Side-chain swaps in a minibinder against a Lacticaseibacillus RNase H domain protein

The target was an RNase H type-1 domain-containing protein from Lacticaseibacillus, or possibly one domain of it: MLKLYTDAATKGNPGPSGAGILIVGHGEPVEQSVALPVMSNHQAEFRAAALGLEAVINQGWQDEQVTLITDSQIVVDALDKQYAKHFAAEVTAIVQLADQIKLVIPTWRNDHSNRRAHELAQVGLHAAEKRLAN

The starting design was a 64-residue minibinder with two helices: MSPGERRIAERRTKIVTFLKEYIEALKAMIAAAGGTSPAALEDKRQTEALLAQKQRLLAELLAQ

In silico complex, binder last:
Amino acid sequence: MLKLYTDAATKGNPGPSGAGILIVGHGEPVEQSVALPVMSNHQAEFRAAALGLEAVINQGWQDEQVTLITDSQIVVDALDKQYAKHFAAEVTAIVQLADQIKLVIPTWRNDHSNRRAHELAQVGLHAAEKRLAN
Amino acid sequence: MSPGERRIAERRTKIVTFLKEYIEALKAMIAAAGGTSPAALEDKRQTEALLAQKQRLLAELLAQ
Repeated sequence: MLKLYTDAATKGNPGPSGAGILIVGHGEPVEQSVALPVMSNHQAEFRAAALGLEAVINQGWQDEQVTLITDSQIVVDALDKQYAKHFAAEVTAIVQLADQIKLVIPTWRNDHSNRRAHELAQVGLHAAEKRLAN
Repeated sequence: MSPGERRIAERRTKIVTFLKEYIEALKAMIAAAGGTSPAALEDKRQTEALLAQKQRLLAELLAQ
């Protein structure tokens, strides 16, 4: 059983963005920071969740039960309901990834429980900002 | 039944199925939790809170 923490950071709305990913419960923690293009804060949260689920699959851990932890209620609601009217493409992407995993349980937790994923998202955002400065 | 009504009913059925699966997995985790360290107790409390959240959502969907 794994815990997957995801978070996004966006400067502006829309703006350059970053994703932070932390997987714990299978040996050493897996951490990733990803620079994202300009997008809205909600789009960035969906993208971070998708990248997190993809990381579970890339590790070969799709036979594990995964608790997906985020401070984005829109991501949790979309996975619980398999639907989000204004984010149809984003929901399709995370549902298709979640369907490849034995069980994904979405949960909301506040930022105190997601601090490391937030730090990783900020690293990704800084990388995205540097790309735009060039 | 209209195509829109059929789509809504199919989505609701899928959501109910997922929530029942979530609930059973969370119950099993709580039942297997035996640690007494502060970290183990906090993890159990968080799992219990999540179980309650999914049970409330399921109850709301079944009452529709």

The site on the target spanned strands, helices and loops. The strands supplied a largely hydrophobic stretch from Leu103 to Thr107, along with Lys3, Gln65 and Arg109. The helices contributed Asp80, Lys81 and Asp99, and the loops added Met1, Gln82 and Tyr83.

Every structure and binding outcome here came from prediction, and none was measured. Each mutant was compared with the template, meaning the best design up to that point. The first template was the starting design, which could not be placed on the target with confidence.

1. The first mutant carried E21Q in helix 1, where Glu21 had no assignable contacts because the starting pose was uncertain. Predicted affinity stayed about the same. Gln21 only grazed the target's Leu103, and removing the charge seemed to matter little. The template stayed as it was.

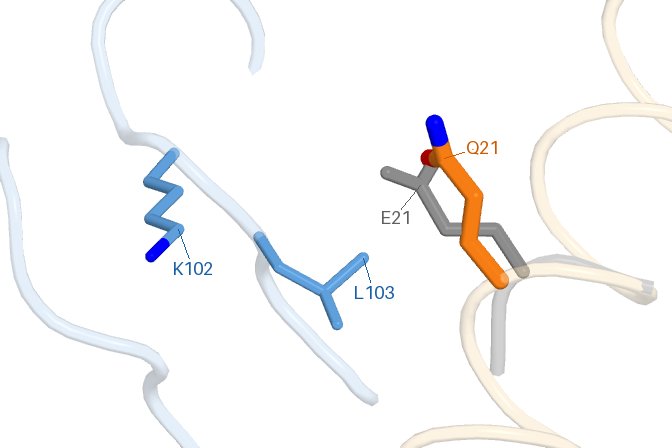
E21Q beside target Lys102 and Leu103, with the old side chain in gray, the new one in orange and target residues in blue. Dashes in these pictures mark polar contacts in a single prediction; only those that persist from model to model count as bonds in the text.

2. L61E replaced a leucine near the end of helix 2, again with no reliable picture of what it touched. Predicted affinity increased greatly, and this mutant became the template. Glu61 made no lasting contact with the target, so the interface did not explain the gain. Trading a greasy side chain for a charged one may have discouraged competing poses.

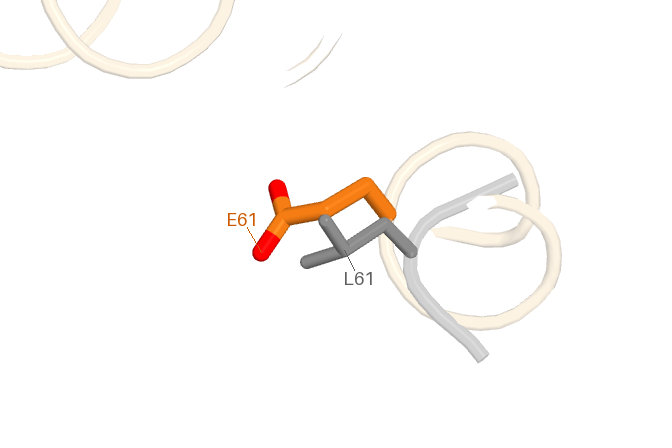
L61E, with no target residue close enough to draw.

3. Lys14 in helix 1 formed a salt bridge with the target's Asp99 and both packed against and hydrogen-bonded to Gln82. The swap K14Y was predicted to be very harmful. The binder no longer had a dependable pose, plausibly because a bulky, neutral ring could not replace a flexible cation beside an aspartate.

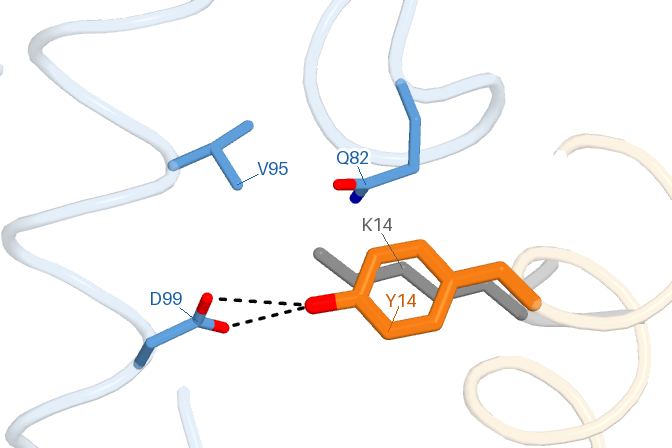
K14Y with target Gln82, Val95 and Asp99.

4. T47S removed a methyl group from Thr47, a helix 2 residue with no consistent target contact. Predicted affinity decreased sharply. Ser47 did not engage the target either, but elsewhere the binder's Arg11 lost its packing on target Gln82. Local contacts offered no explanation, though the methyl may have helped position the binder's helices.

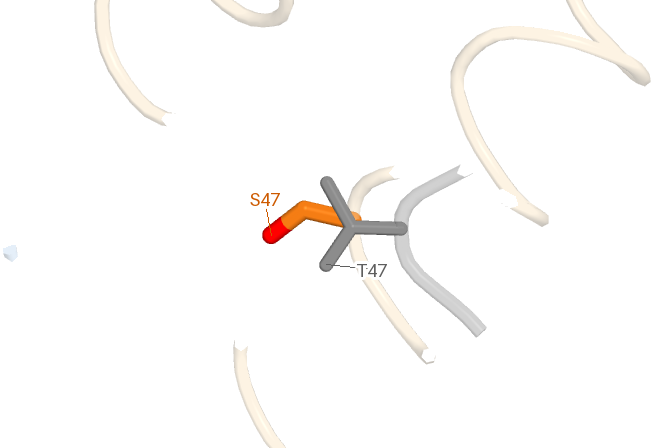
T47S, with no target residue within drawing range.

5. M29Q changed a helix 1 methionine that rested against the target's Met1. The swap was predicted to be helpful and joined L61E in the template. Gln29 kept the Met1 contact and added a hydrogen bond to target Gln65. A side chain of similar reach with a polar tip probably suited this partly polar spot.

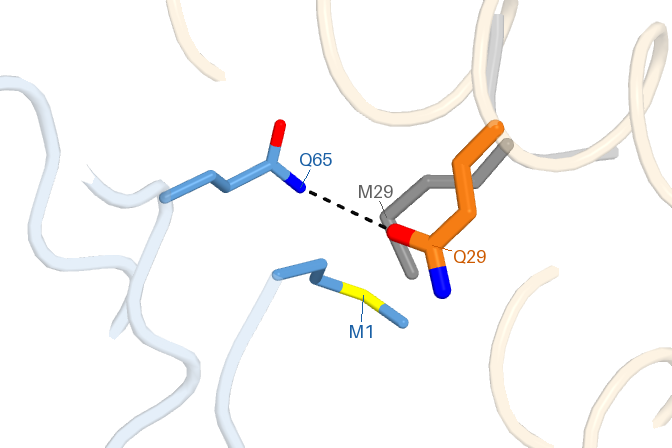
M29Q with target Met1 and Gln65.

6. L19S put a small polar residue in place of Leu19, which sat in helix 1 without a regular partner on the target. Predicted affinity was essentially unchanged, and the swap was not kept. Ser19 also stayed out of the interface. The binder's Arg11 picked up packing against target Lys81, to no evident benefit.

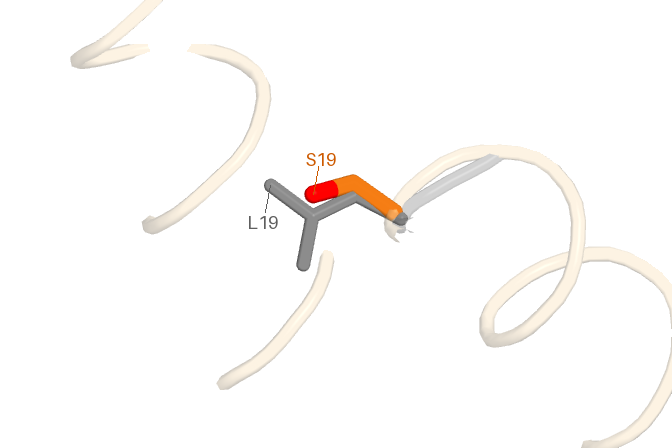
L19S, with no target residue near enough to show.

7. Asp43 in helix 2 formed a salt bridge with the target's Lys3, and D43E lengthened it by a methylene. This was predicted to be harmless but brought no gain, so the template kept Asp43. Glu43 made the same bridge, suggesting that the flexible lysine could accommodate either acid.

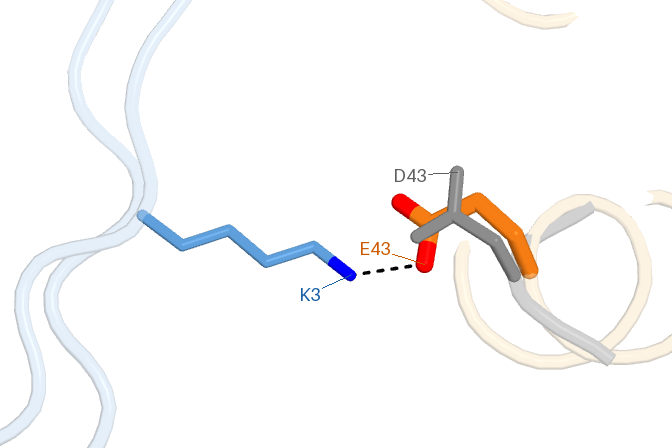
D43E with target Lys3.

8. K54F replaced Lys54 in helix 2, which paired with the target's Asp80 and donated a hydrogen bond to the backbone of Pro106. Predicted affinity decreased steeply, and the mutant could not be placed reliably. Phenylalanine has neither a charge nor a side-chain donor, which probably left those target groups without a partner.

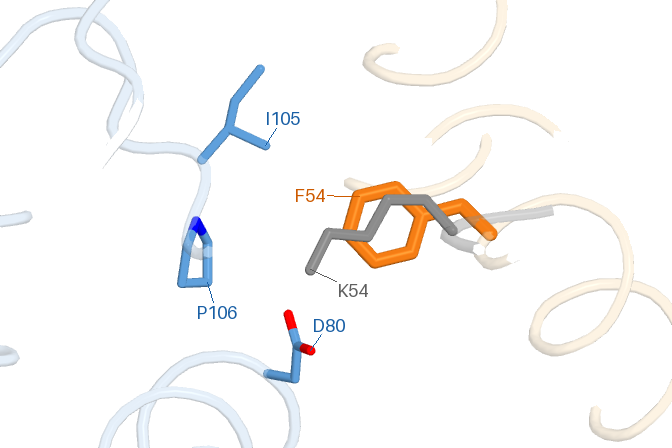
K54F laid onto the template's pose, with target Asp80, Ile105 and Pro106.

9. E21F introduced an aromatic ring at Glu21, which in the current template just brushed the target's Leu103. The swap was predicted to be strongly harmful. Phe21 made no better contact with that leucine, and the binder's Arg11 came away from target Gln82. Since glutamine had been tolerated in the starting design, the ring's bulk or greasiness was a likelier cause than the lost charge.

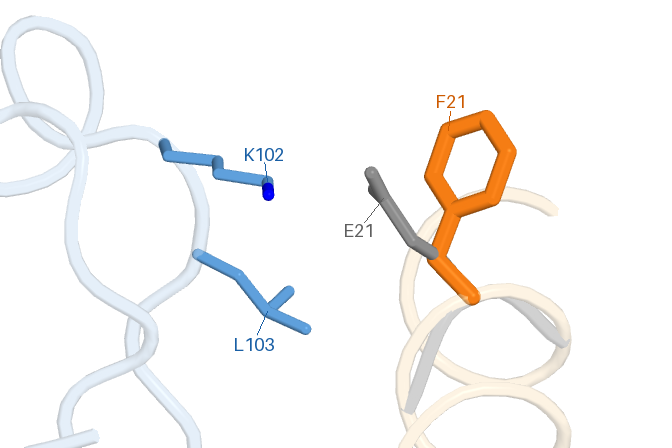
E21F with target Lys102 and Leu103.

10. Arg11 in helix 1 lay against the target's loop residues Gln82 and Tyr83. With R11Y, predicted affinity decreased by a wide margin. Tyr11 found no stable contact with the target. Arginine's long, flexible chain could apparently follow this loop in a way that a rigid ring could not.

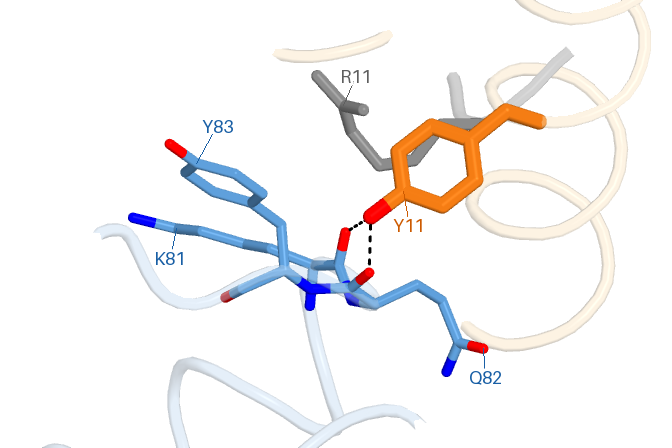
R11Y with target Lys81, Gln82 and Tyr83.

11. Q29T shortened the binder's Gln29, which packed against target Met1 and hydrogen-bonded to Gln65. A large decrease in predicted affinity followed. Thr29 retained those interactions, so they did not account for the result, although the binder's Arg11 lost its packing on target Gln82. Threonine is branched near the backbone and favors helices less than glutamine or methionine, so it may have disturbed helix 1.

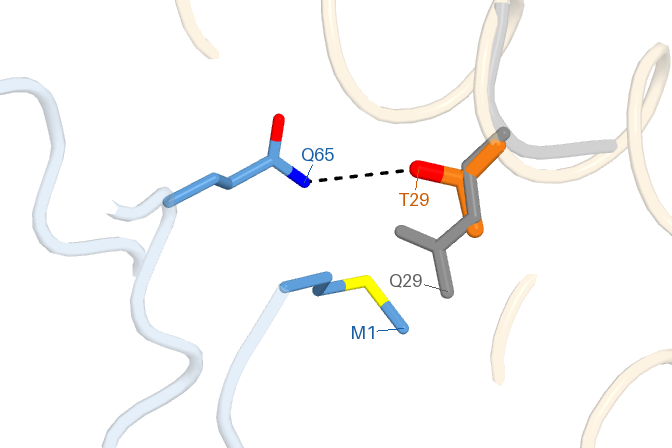
Q29T with target Met1 and Gln65.

12. A25N enlarged Ala25, a helix 1 residue in glancing contact with the target's Gln65, Leu103 and Ile105. It was predicted to be very harmful, and no trustworthy pose remained. Alanine's light contacts may have reflected a close, partly hydrophobic fit that was unsuited to a larger polar group.

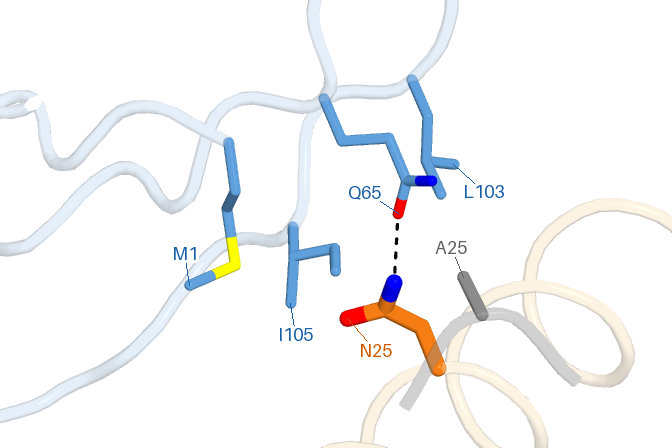
A25N with target Met1, Gln65, Leu103 and Ile105.

13. I15Q exchanged Ile15 in helix 1, which leaned on the target's Lys81, for a longer polar residue. Predicted affinity decreased greatly. Gln15 reached target Asp80 as well as Lys81, while the binder's Arg11 slipped off target Gln82. Isoleucine's compact hydrocarbon probably fitted this surface better than an amide, despite the amide's wider reach.

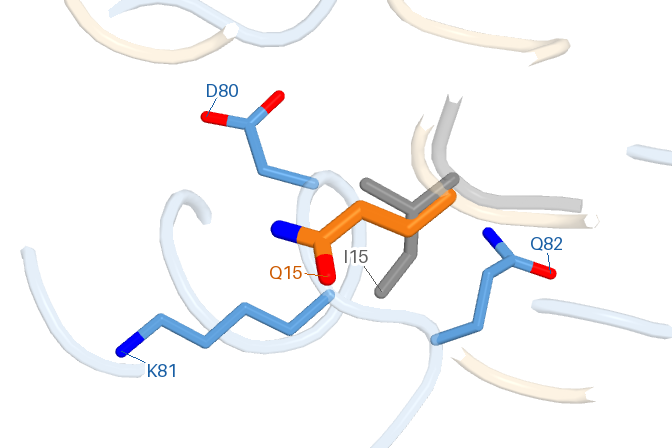
I15Q with target Asp80, Lys81 and Gln82.

14. Tyr22 in helix 1 covered the target's Leu103, Ile105 and Pro106 and hydrogen-bonded to the backbone of Val104. Y22L was predicted to be severely harmful. Leu22 still met Leu103 and Ile105 but lost Pro106 and the hydrogen bond. Target Gln82 also lost packing from the binder's Arg11 and Phe18 and its hydrogen bond from Lys14, suggesting that the tyrosine helped seat the whole helix.

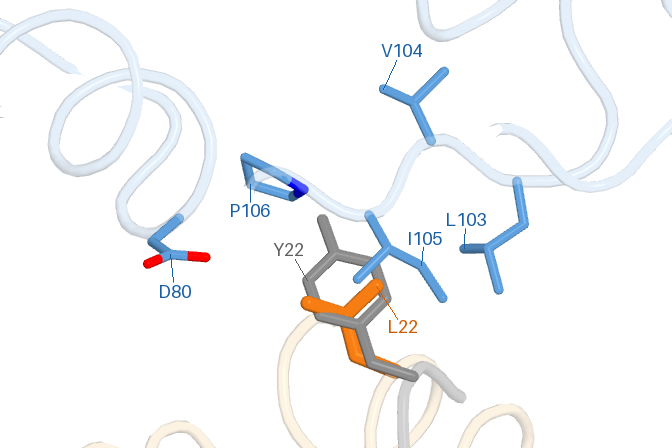
Y22L with target Asp80 and Leu103 through Pro106.

15. Y22F kept the ring that lay on that target strand and removed only the hydroxyl bonded to Val104. Predicted affinity decreased, though less than with leucine. Phe22 preserved the packing on Leu103, Ile105 and Pro106, but the backbone hydrogen bond was gone, as was the one from binder Lys14 to target Gln82. Together, these mutants suggested that ring and hydroxyl each contributed, and Tyr22 stayed.

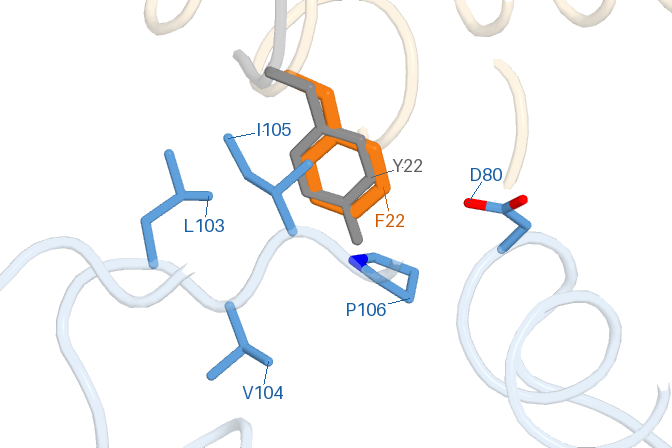
Y22F with target Asp80 and Leu103 through Pro106.

16. A25S added just a hydroxyl to the binder's Ala25, which lightly touched target Gln65, Leu103 and Ile105. Predicted affinity decreased sharply. As with asparagine, the binder's placement became uncertain. The position seemed intolerant of even a small polar addition, though the loss of alanine's strong helix preference could also have mattered in both mutants.

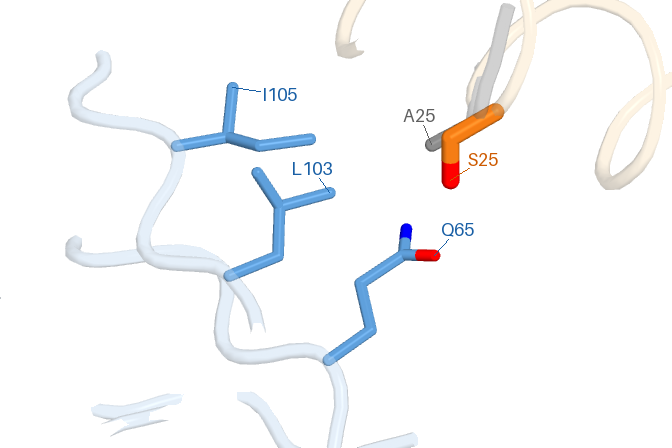
A25S laid onto the template's pose, with target Gln65, Leu103 and Ile105.

17. K54M kept a long, flexible side chain at binder position 54 while removing the amine that engaged target Asp80 and the Pro106 backbone. The swap was predicted to be highly harmful, and the complex had no convincing arrangement. With methionine faring as poorly as phenylalanine, the charged tip looked like the essential part of Lys54.

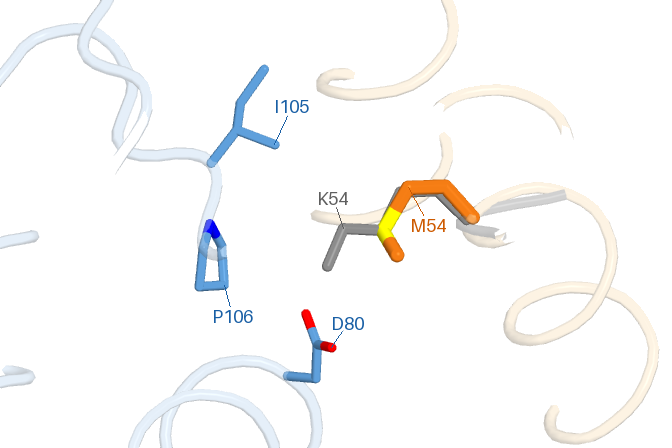
K54M laid onto the template's pose, with target Asp80, Ile105 and Pro106.

18. F18N put a small amide in place of Phe18, a helix 1 ring that rested on the target's Gln82. Predicted affinity increased, and the swap entered the template. Asn18 only skimmed Gln82, but the binder's Ile15 now packed against that residue, while Gln29 lost its hydrogen bond to target Gln65. Removing the ring may have let helix 1 settle more comfortably against the polar loop.

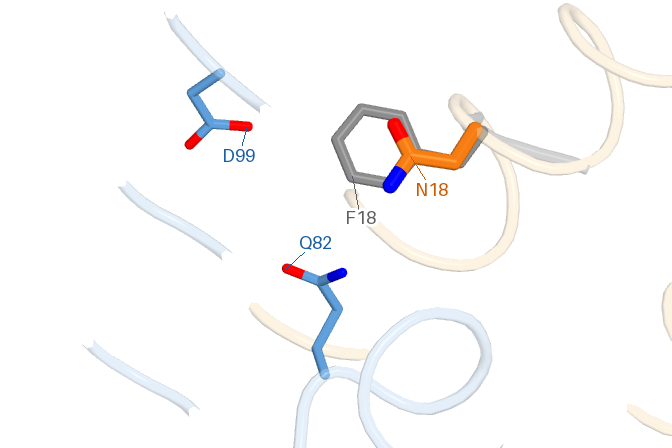
F18N with target Gln82 and Asp99.

19. I15N replaced the binder's Ile15, which by now contacted both Lys81 and Gln82 on the target. It was predicted to be harmful and was not kept. Asn15 stayed against Lys81 and hydrogen-bonded to its backbone, but gave up Gln82. As with glutamine, a new contact from a polar side chain apparently did not make up for isoleucine's hydrophobic packing.

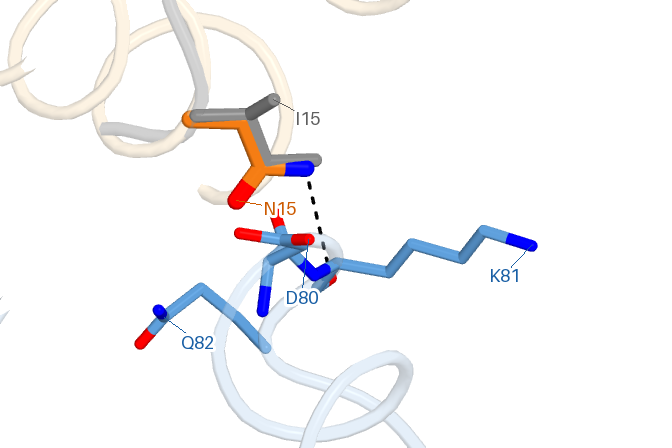
I15N with target Asp80, Lys81 and Gln82.

The best design overall was mutant 18, which carried F18N/M29Q/L61E. Its predicted affinity was far higher than that of the starting design, and its interface was modelled with confidence. Its sequence was: MSPGERRIAERRTKIVTNLKEYIEALKAQIAAAGGTSPAALEDKRQTEALLAQKQRLLAEELAQ

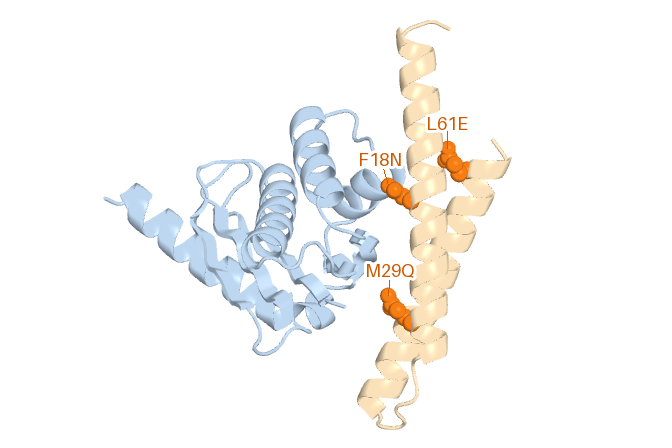
The whole final complex, with the target in pale blue, the binder in pale orange and the side chains that differ from the start as orange spheres.

Against this target, the predictions favored a binder that covered the hydrophobic strand and matched the charges around it. Tyr22 supplied an aromatic ring for target Leu103, Ile105 and Pro106, plus a hydroxyl for the Val104 backbone, and nearby position 25 did best as a small alanine. Lys14 and Lys54 offered positive charges to target Asp99 and Asp80, respectively, while either acid at position 43 served for target Lys3. The final model also placed the binder's Leu26 on Ile105, Gln46 on Arg109, Leu50 on Thr107 and Leu57 on Asp80, although no swap tested those positions.

Around the target's Lys81, Gln82 and Tyr83, the predictions preferred a long arginine at binder position 11, a hydrophobic isoleucine at 15 and asparagine over phenylalanine at 18. Many of the poorer mutants lost the contact between Arg11 and target Gln82, even when the swap lay far away. Beside target Met1, glutamine was the best residue tried at position 29, though its hydrogen bond appeared dispensable. Away from the interface, glutamate was strongly favored over leucine at 61, as was threonine over serine at 47.

The changes to avoid, according to the predictions, were neutral replacements for Lys14 or Lys54, trimming Tyr22, polar side chains at 15 or 25, threonine at 29 and aromatic rings at 11 or 21.